The target was the transcriptional activator HlyU from Glaciecola, with the sequence: MDLKKLENSSKEAESLLKTLANSNRLMILCYLIKGPMTVSGLSESLALSQSAVSQHLLRLKQSNIVLVESKGKHAWYRIDSAEVTALMAVIQLIYCRNEEDLL

The starting antibody Fv, its heavy and light chains each numbered sequentially, was: VH: QVQLVQSGAEVKKPGASVKVSCKASGYSFAFSSINWVRQAPGQGLEWMGWISTLFGRINYAQKVQGRVTMTADTSTSTAYMDLRSLRSDDTAVYYCARISPPGYFAGLRNTYVWGQGTTVTVSS VL: DIVMTQTPLSLSVTPGQPASISCKSSQSVVNDESITLLYWYLQKPGQPPQLLIYEGEFRASGVPDRFSGSGSGTDFTLKISRVEAEDVGIYYCMQSLDPPRTFGQGTKVEIK

Predicted complex (target, then binder):
């Protein structure tokens, strides 16, 4: 059991790390740490096309990293993973370090 | 109050370069993008490109690719557009513009704001 | 590039009368979330453009309710229910679905 459980945990960790190993997805997550955002909001903030943002959000959603909630006409994405939130807190300290932006 | 304030008018000769500044105030600069749009005399609006101010991610319009450099300085909340190898058909008013997405916190405003414009005249 | 075509290019309106401007895109400007990435701007004489309508139908902050946007897919309309003197200027539609962002040719609205 311990060897089989370790093997399964390693595969899950690998899948998570592969999902995070993309600069666009990391930057999307930097924005989502601060609160929910729409596809259009992320597209504007990151200077990425609507379709590129949608593809990355789909990948994050399929990995259970983000959750989507419809409010009115818009779909709002937010981080729904304590593990990813913790990882992004470290990454944010390194790469998203402009404190004026948090206000 | 959210504002974008641009540098003053420029007169240039063909082949020269121009660098237009766009200073932001009244909002958090680094988590947004700046668009550059120009308008030749008597003509419509032409998008030139946009820059994500925090990461420097850029998309240039094809027509100006290779001649334009867009930069952002988060320490001064200022974006720059540098257009090189100027031609007479680059004569235009150059605008910077900010589009705020729908807010991700209660109370954030979805604010669109344009700079006042910078007239660049290219003549012999 | 998505081409945006406005009609008419010029419009002369008696004060207090309605005005209507059409914008047609060469392809759909609706994203995968079913959001219409169509915007209407007014450029008053000597001023930068100002946003009137975002996402095809929503009025920007401070825009009077006499302005309304409608349409779907590729066909969009801006309506002014009662034109006032302050509404004079050039109206542009713009799409933001894919770079490059593209504008219509503009519609000049004048008071007669």
């Amino acid at each position: 059991m311990d060897l089989k459980k370790l093997e399964n945990s390693s595969k899950e960790a690998e899948s998570l790390l592969k999902t995070l190993a993309n600069s666009n997805r990391l930057m999307i997550l930097c924005y989502l740490i601060k609160g929910p955002m729409t596809v259009s909001g992320l597209s504007e903030s990151l200077a990425l096309s609507q379709s590129a943002v949608s593809q990355h959000l789909l990948r994050l959603k399929q990995s259970n990293i983000v959750l989507v909630e419809s409010k009115g006409k818009h779909a709002w994405y937010r981080i729904d993973s304590a593990e990813v939130t913790a990882l992004m807190a470290v990454i944010q300290l390194i790469y998203c370090r402009n404190e004026e932006d948090l206000l | 109050q959210v504002q974008l304030v641009q540098s003053g008018a420029e007169v240039k000769k063909p082949g020269a370069s121009v660098k237009v500044s766009c200073k932001a105030s009244g909002y958090s600069f680094a988590f947004s993008s700046i668009n550059w749009v120009r308008q030749a005399p008597g003509q419509g609006l032409e998008w030139m490109g946009w820059i994500s101010t925090l990461f420097g991610r850029i998309n240039y319009a094809q027509k100006v690719q290779g001649r334009v450099t867009m930069t952002a300085d988060t320490s001064t909340s200022t974006a720059y557009m540098d257009l090189r190898s100027l031609r007479s058909d680059d004569t235009a008013v150059y605008y910077c513009a900010r589009i705020s997405p729908p807010g991700y916190f209660a109370g954030l405003r979805n604010t669109y704001v344009w700079g006042q414009g910078t007239t660049v005249t290219v003549s012999s | 590039d998505i081409v945006m075509t406005q009609t008419p290019l010029s419009l002369s309106v008696t004060p207090g009368q309605p005005a209507s401007i059409s914008c047609k895109s060469s392809q759909s400007v609706v994203n995968d979330e079913s959001i219409t990435l169509l915007y209407w701007y007014l450029q008053k004489p000597g001023q930068p453009p100002q946003l009137l309508i975002y996402e095809g139908e929503f009025r920007a902050s401070g825009v009077p309710d006499r302005f309304s946007g409608s349409g779907s897919g590729t066909d969009f309309t801006l309506k002014i229910s009662r034109v006032e003197a302050e509404d004079v200027g050039i109206y542009y539609c713009m799409q933001s679905l894919d770079p490059p962002r593209t504008f219509g040719q503009g519609t000049k609205v004048e008071i007669k």

All structures and effects described here came from a structure prediction model, and real binding may differ.

With heavy P102->Y + heavy Y104->L + heavy F105->D + light R101->N, the binder was predicted to grip the target more loosely than the starting design. The three CDR-H3 residues had made little or no contact, whereas light R101 in CDR-L3 had formed a salt bridge with target E44. Losing that charge was a likely cause, but the variant could not be placed reliably and no substitution could be singled out.

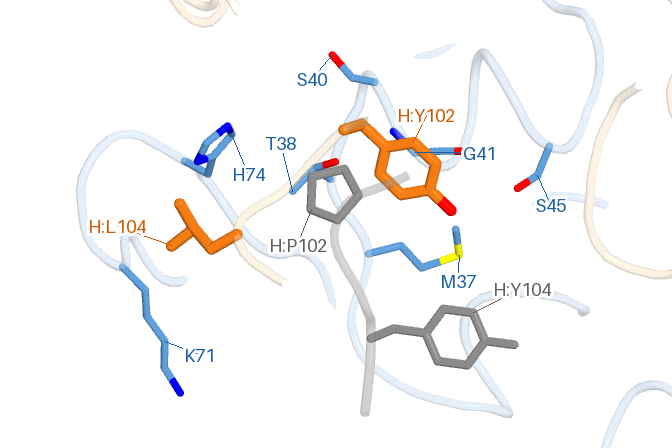
Heavy Y104->L + heavy P102->Y laid onto the earlier pose, with old side chains gray, new ones orange and target residues, including M37, S40 and H74, blue. The close-ups each come from a single predicted structure, whose polar contacts are dashed; a bond that most other predictions lack is treated as absent in the text.

The modelled interface after heavy Y104->W + light E33->D was about as stable as before. Heavy Y104 had only grazed target P36, M37 and W76, while the larger tryptophan lay against target K71 and W76. In CDR-L1, the shorter acid kept the hydrogen bond to target Y77 and exchanged target V39 for A75. Heavy F105 picked up target P36 and heavy F55 lost target C96, so contacts shifted without a net benefit.

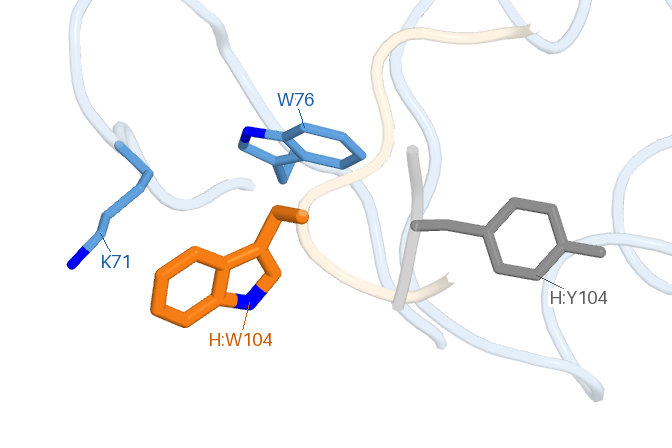
Heavy Y104->W beside target K71 and W76, with the old binder laid onto the new pose.

The heavy F31->Y mutant was expected to bind much as the starting design did. This CDR-H1 ring still rested on target Y31 and K34. It gave up target D101 and gained a hydrogen bond from its backbone to target S45, while heavy F55 lost target C96. Either aromatic ring seemed to suit the site.

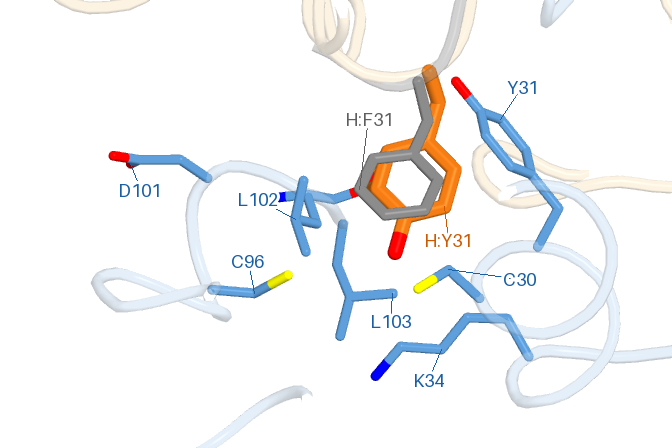
Heavy F31->Y with target Y31, K34 and D101.

Once heavy Y104->H was in the sequence, predicted affinity was essentially unchanged. Histidine skimmed target P36 and W76, much as tyrosine had. With so little contact before or after, the choice between these polar rings probably mattered little.

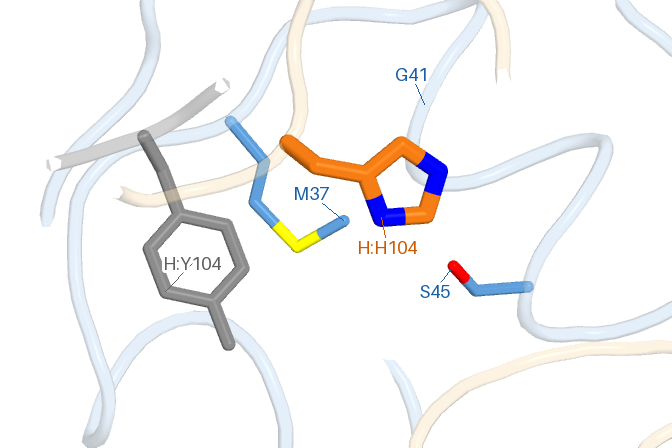
Heavy Y104->H near target M37, G41 and S45, with the old binder laid onto the new pose.

For heavy F55->I, the computed verdict was neutral. The CDR-H2 phenylalanine had covered a largely hydrophobic patch of target M27, C30, Y31, L46 and C96, of which isoleucine reached only M27. Heavy F31 also lost target K34, and heavy S33 lost a hydrogen bond to target E44. The contacts did not explain why these losses cost so little.

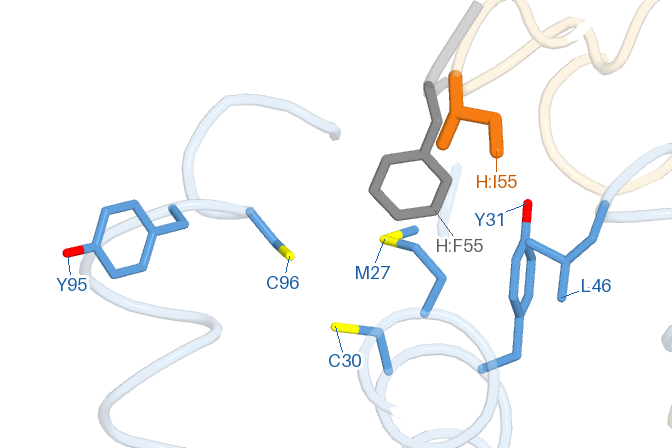
Heavy F55->I with target M27, C30, Y31, L46 and C96.

One would have expected the heavy S28->I variant to bind about as tightly as the starting design. This CDR-H1 serine had hydrogen bonded to the side chain and backbone of target D101. Isoleucine instead leaned on target L103, and heavy F55 lost target C96. The new hydrophobic contact may have offset the missing polar ones.

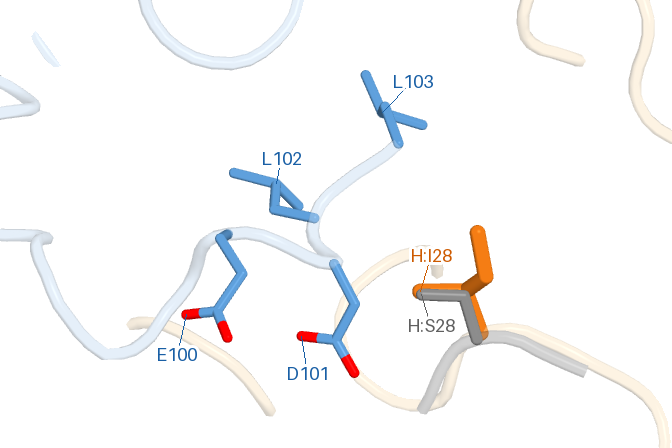
Heavy S28->I beside target E100, D101, L102 and L103.

With heavy F29->K, the predicted grip was looser than that of the starting design. The phenylalanine had only brushed target D101, and lysine reached target L103, packing against it and bonding to its backbone. Heavy Y104 gained target W76, but heavy F31 came away from target Y31 and K34, and heavy F55 from target C96. A phenylalanine here usually supports CDR-H1 from within, so a charged replacement may have unsettled the loop.

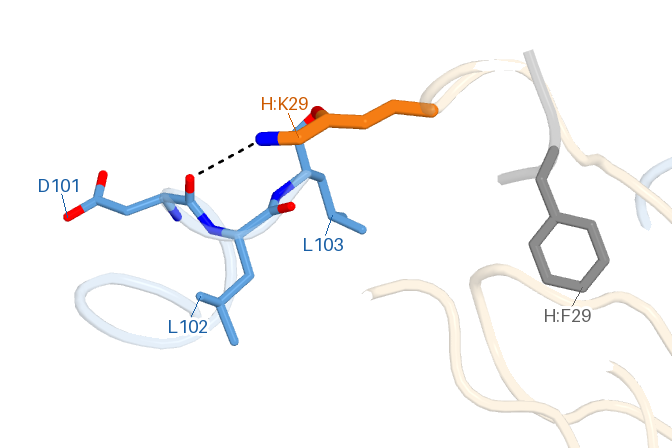
Heavy F29->K near target D101, L102 and L103, with the old binder laid onto the new pose.

The interface after heavy G103->S + light R101->G was modelled as far less stable. Heavy G103 had scarcely touched target W76, while light R101 had paired with target E44. No dependable binding geometry emerged. Glycine could not replace the salt bridge, which made it the stronger suspect, although this design did not separate the two substitutions.

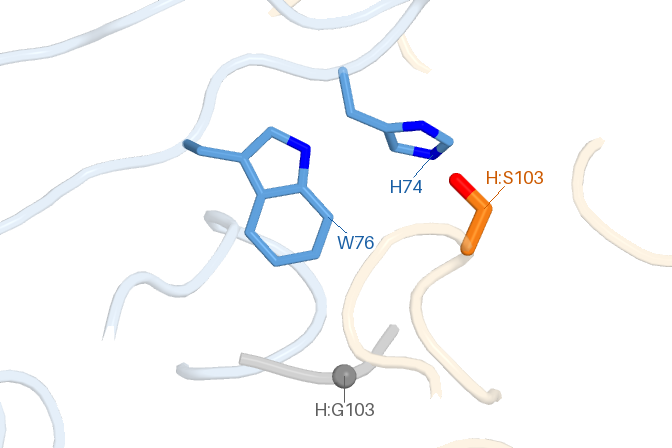
Heavy G103->S laid onto the earlier pose, near target H74 and W76.

The heavy N35->F + heavy Y104->F + light L97->H + light R101->S mutant was predicted to bind far less avidly than the starting design. Heavy N35 and light R101 had both bonded to target E44, light L97 had rested on target Q50, and heavy Y104 had been peripheral. The new contacts were uncertain, but depriving a carboxylate of both a hydrogen bond donor and its countercharge was plausibly costly.

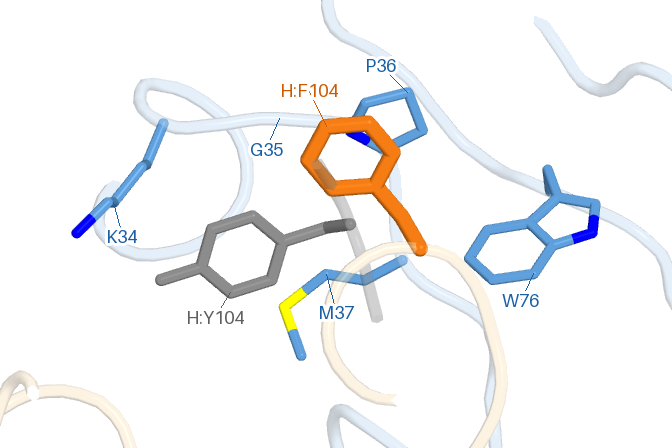
Heavy Y104->F with target K34, P36, M37 and W76.

Once heavy A30->R + heavy F31->Y + heavy Y104->W + light E33->D were in the sequence, predicted affinity was higher, and this became the best design so far. Where alanine had only grazed target Y31, the long arginine hydrogen bonded to target N98 and lay along N98 and E100. Heavy Y31 packed against target Y31, K34 and L103, its backbone bonding to target Y31 and S45. Heavy W104 settled on target M37 and G41, light D33 met target A75 while keeping the bond to Y77, and heavy L54 gained target Y31. The arginine was the only substitution not already seen in a neutral design, but it may have depended on the others.

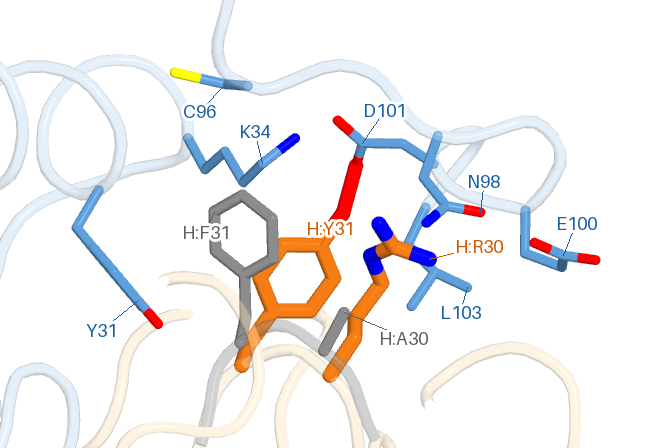
Heavy F31->Y + heavy A30->R with target Y31, K34, N98, E100 and L103.

For light N31->F, the computed verdict was a large loss against the best design so far. This CDR-L1 asparagine had sat against target Q50 and hydrogen bonded to it. The variant had no trustworthy pose, but a bulky ring unable to make that bond was probably a poor fit for this polar spot.

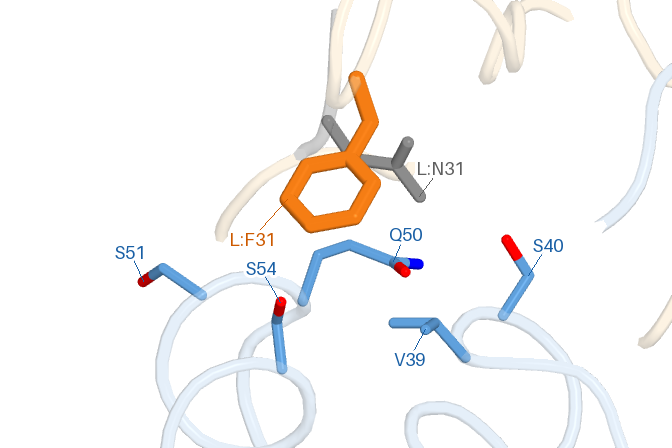
Light N31->F with target V39, Q50, S51 and S54.

One would have expected heavy R30->I + heavy Y31->R + heavy F55->L + light D33->Y to weaken binding greatly. Together they removed the side chains that bonded to target N98 and Y77, along with the rings lying on target Y31 and its neighbors. With several anchors changed and the complex poorly defined, the damage could not be assigned to any one of them.

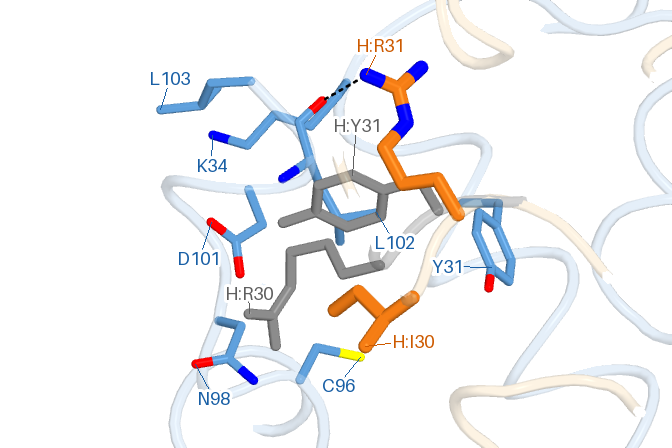
Heavy Y31->R + heavy R30->I with target Y31, K34, N98 and D101.

With heavy R57->N + light R101->K, the binder was predicted to grip more tightly than the best design so far, and both substitutions were carried forward. In CDR-H2, asparagine kept the hydrogen bond to the backbone of target L46 and traded target N24, A47 and L48 for M27. Lysine preserved the salt bridge to target E44, unlike the earlier replacements there. Heavy S100 gained contact with that glutamate, though heavy S33 and N35 lost hydrogen bonds to it and heavy Y31 left target L103. The smaller side chains may have fitted better, but the contacts gave no clear reason for the gain.

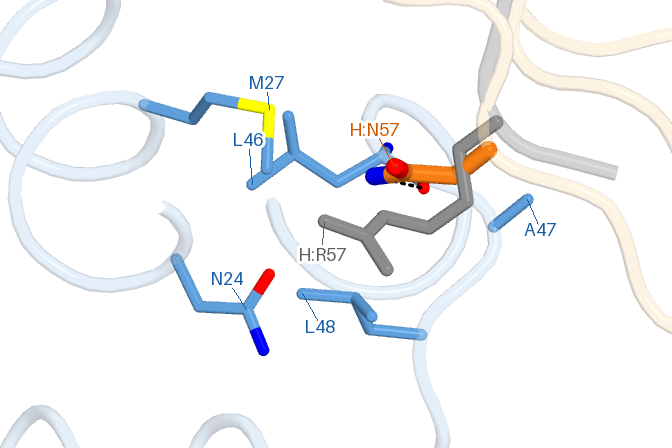
Heavy R57->N with target N24, M27, L46, A47 and L48.

The modelled interface after heavy Y31->D + light D32->Y + light S34->I + light L97->H was less stable. Heavy D31 formed a salt bridge with target K34 but gave up the ring's packing on target Y31. Light Y32 added target S51 to its contact with S54, and light position 34 stayed out of the interface. Light H97 hardly reached target Q50, where leucine had both packed and made a hydrogen bond between backbones. The lost packing may have outweighed the new charge pair.

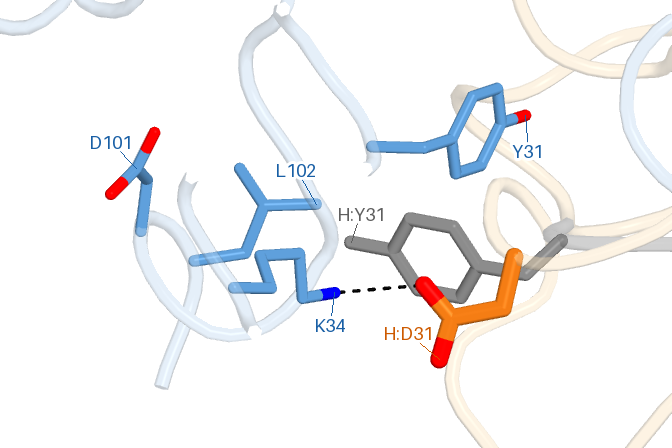
Heavy Y31->D with target Y31, K34, D101 and L102.

The heavy Y31->W + heavy N59->T + light D32->G + light D98->R mutant was expected to bind about as avidly as the best design so far, and was not kept. Tryptophan maintained the packing on target Y31 and K34, and threonine, like asparagine, only brushed target A47. The light substitutions gave up target S54 and a hydrogen bond to target S51. Nearby CDR-L3 contacts with target S49 and Q50 thinned as well, perhaps balanced by heavy P101 meeting target G41.

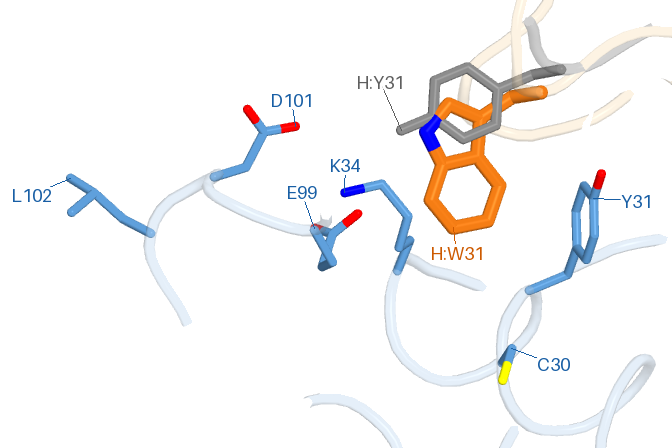
Heavy Y31->W with target C30, Y31, K34 and D101.

Once heavy Y31->M was in the sequence, predicted affinity was about the same, so the tyrosine stayed. Methionine still lay on target Y31, exchanged target K34 and D101 for L102, and bonded through its backbone to target S45. Heavy R30 and S33 gained hydrogen bonds while heavy L54 and F105 lost some packing. A large nonpolar side chain apparently could stand in for the ring.

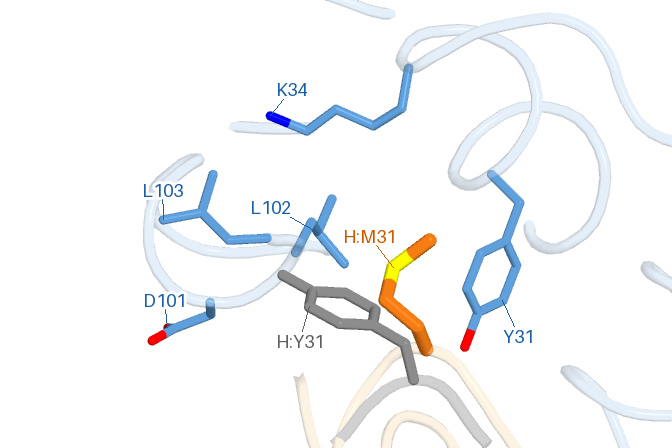
Heavy Y31->M with target Y31, K34, D101 and L102.

For light S34->D + light E55->G, the computed verdict was a large loss. Light position 34 made no lasting contact before or after. Light E55 in CDR-L2 had packed against target H74 and hydrogen bonded to it, and glycine did neither. That was the likelier cause, though heavy S100 also left target E44 and an effect of the added aspartate could not be excluded.

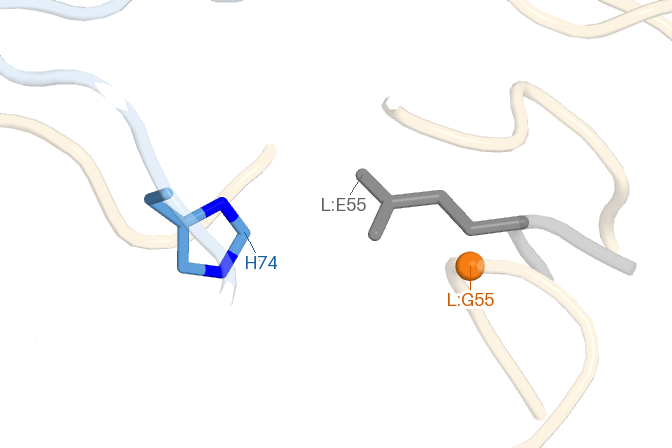
Light E55->G beside target H74.

One would have expected the heavy G103->S variant to bind more tightly than the best design so far, and it was kept. Glycine had made no steady contact, whereas serine rested on target M37. Heavy P101 gained target G41 and heavy W104 bonded to the backbone of target Y31, while heavy S100 and F105 released target E44 and K34, respectively. Being less flexible, serine may have favored a better-fitting CDR-H3 shape. This also pointed to light R101->G as the problem in the earlier pairing, although the background had since changed.

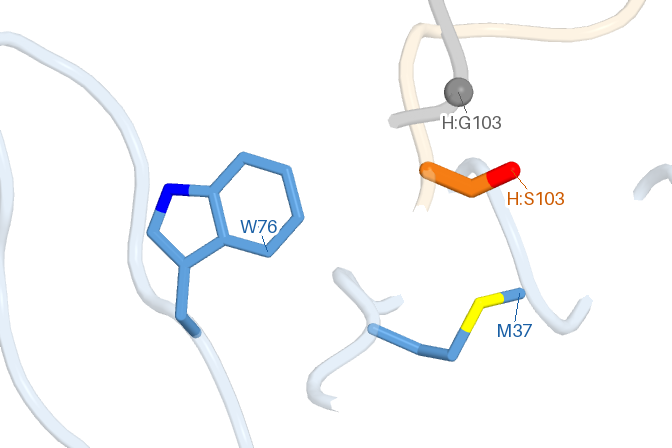
Heavy G103->S with target M37 and W76.

This design was the best overall and was predicted to bind far better than the start. It carried heavy A30->R + heavy F31->Y + heavy R57->N + heavy G103->S + heavy Y104->W + light E33->D + light R101->K, giving the sequence: VH: QVQLVQSGAEVKKPGASVKVSCKASGYSFRYSSINWVRQAPGQGLEWMGWISTLFGNINYAQKVQGRVTMTADTSTSTAYMDLRSLRSDDTAVYYCARISPPSWFAGLRNTYVWGQGTTVTVSS VL: DIVMTQTPLSLSVTPGQPASISCKSSQSVVNDDSITLLYWYLQKPGQPPQLLIYEGEFRASGVPDRFSGSGSGTDFTLKISRVEAEDVGIYYCMQSLDPPKTFGQGTKVEIK

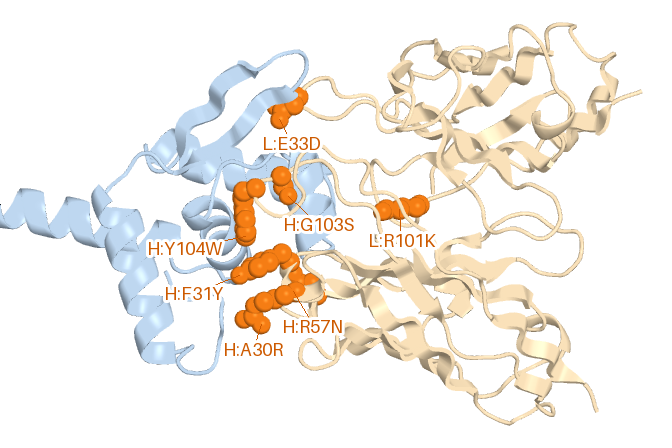
The whole final complex, with the target pale blue, the binder pale orange and side chains that differ from the start as orange spheres.

Taken together, the predictions favored broad packing around target M27, Y31, K34 and M37, flanked by specific polar partners. Heavy position 31 suited a large aromatic or methionine, and heavy position 55 a hydrophobic residue, with isoleucine tolerated. Serine beat glycine at heavy position 103, where it joined heavy W104 and F105 on target M37. Heavy R30, which ended up paired with target D101, and heavy N57 were favored only as parts of combinations. Heavy W50 lay across target S43, E44, A47 and L48 but was never varied.

On the light chain, the favored designs kept a positive charge at position 101 for target E44, asparagine at 31 for target Q50, glutamate at 55 for target H74 and either acid at 33 for target Y77. The predictions argued against a bulky ring at light position 31 and lysine at heavy position 29. On the less direct evidence of combined substitutions, they also argued against charging heavy position 31, stripping away the light E55 side chain, or leaving target E44 without its countercharge.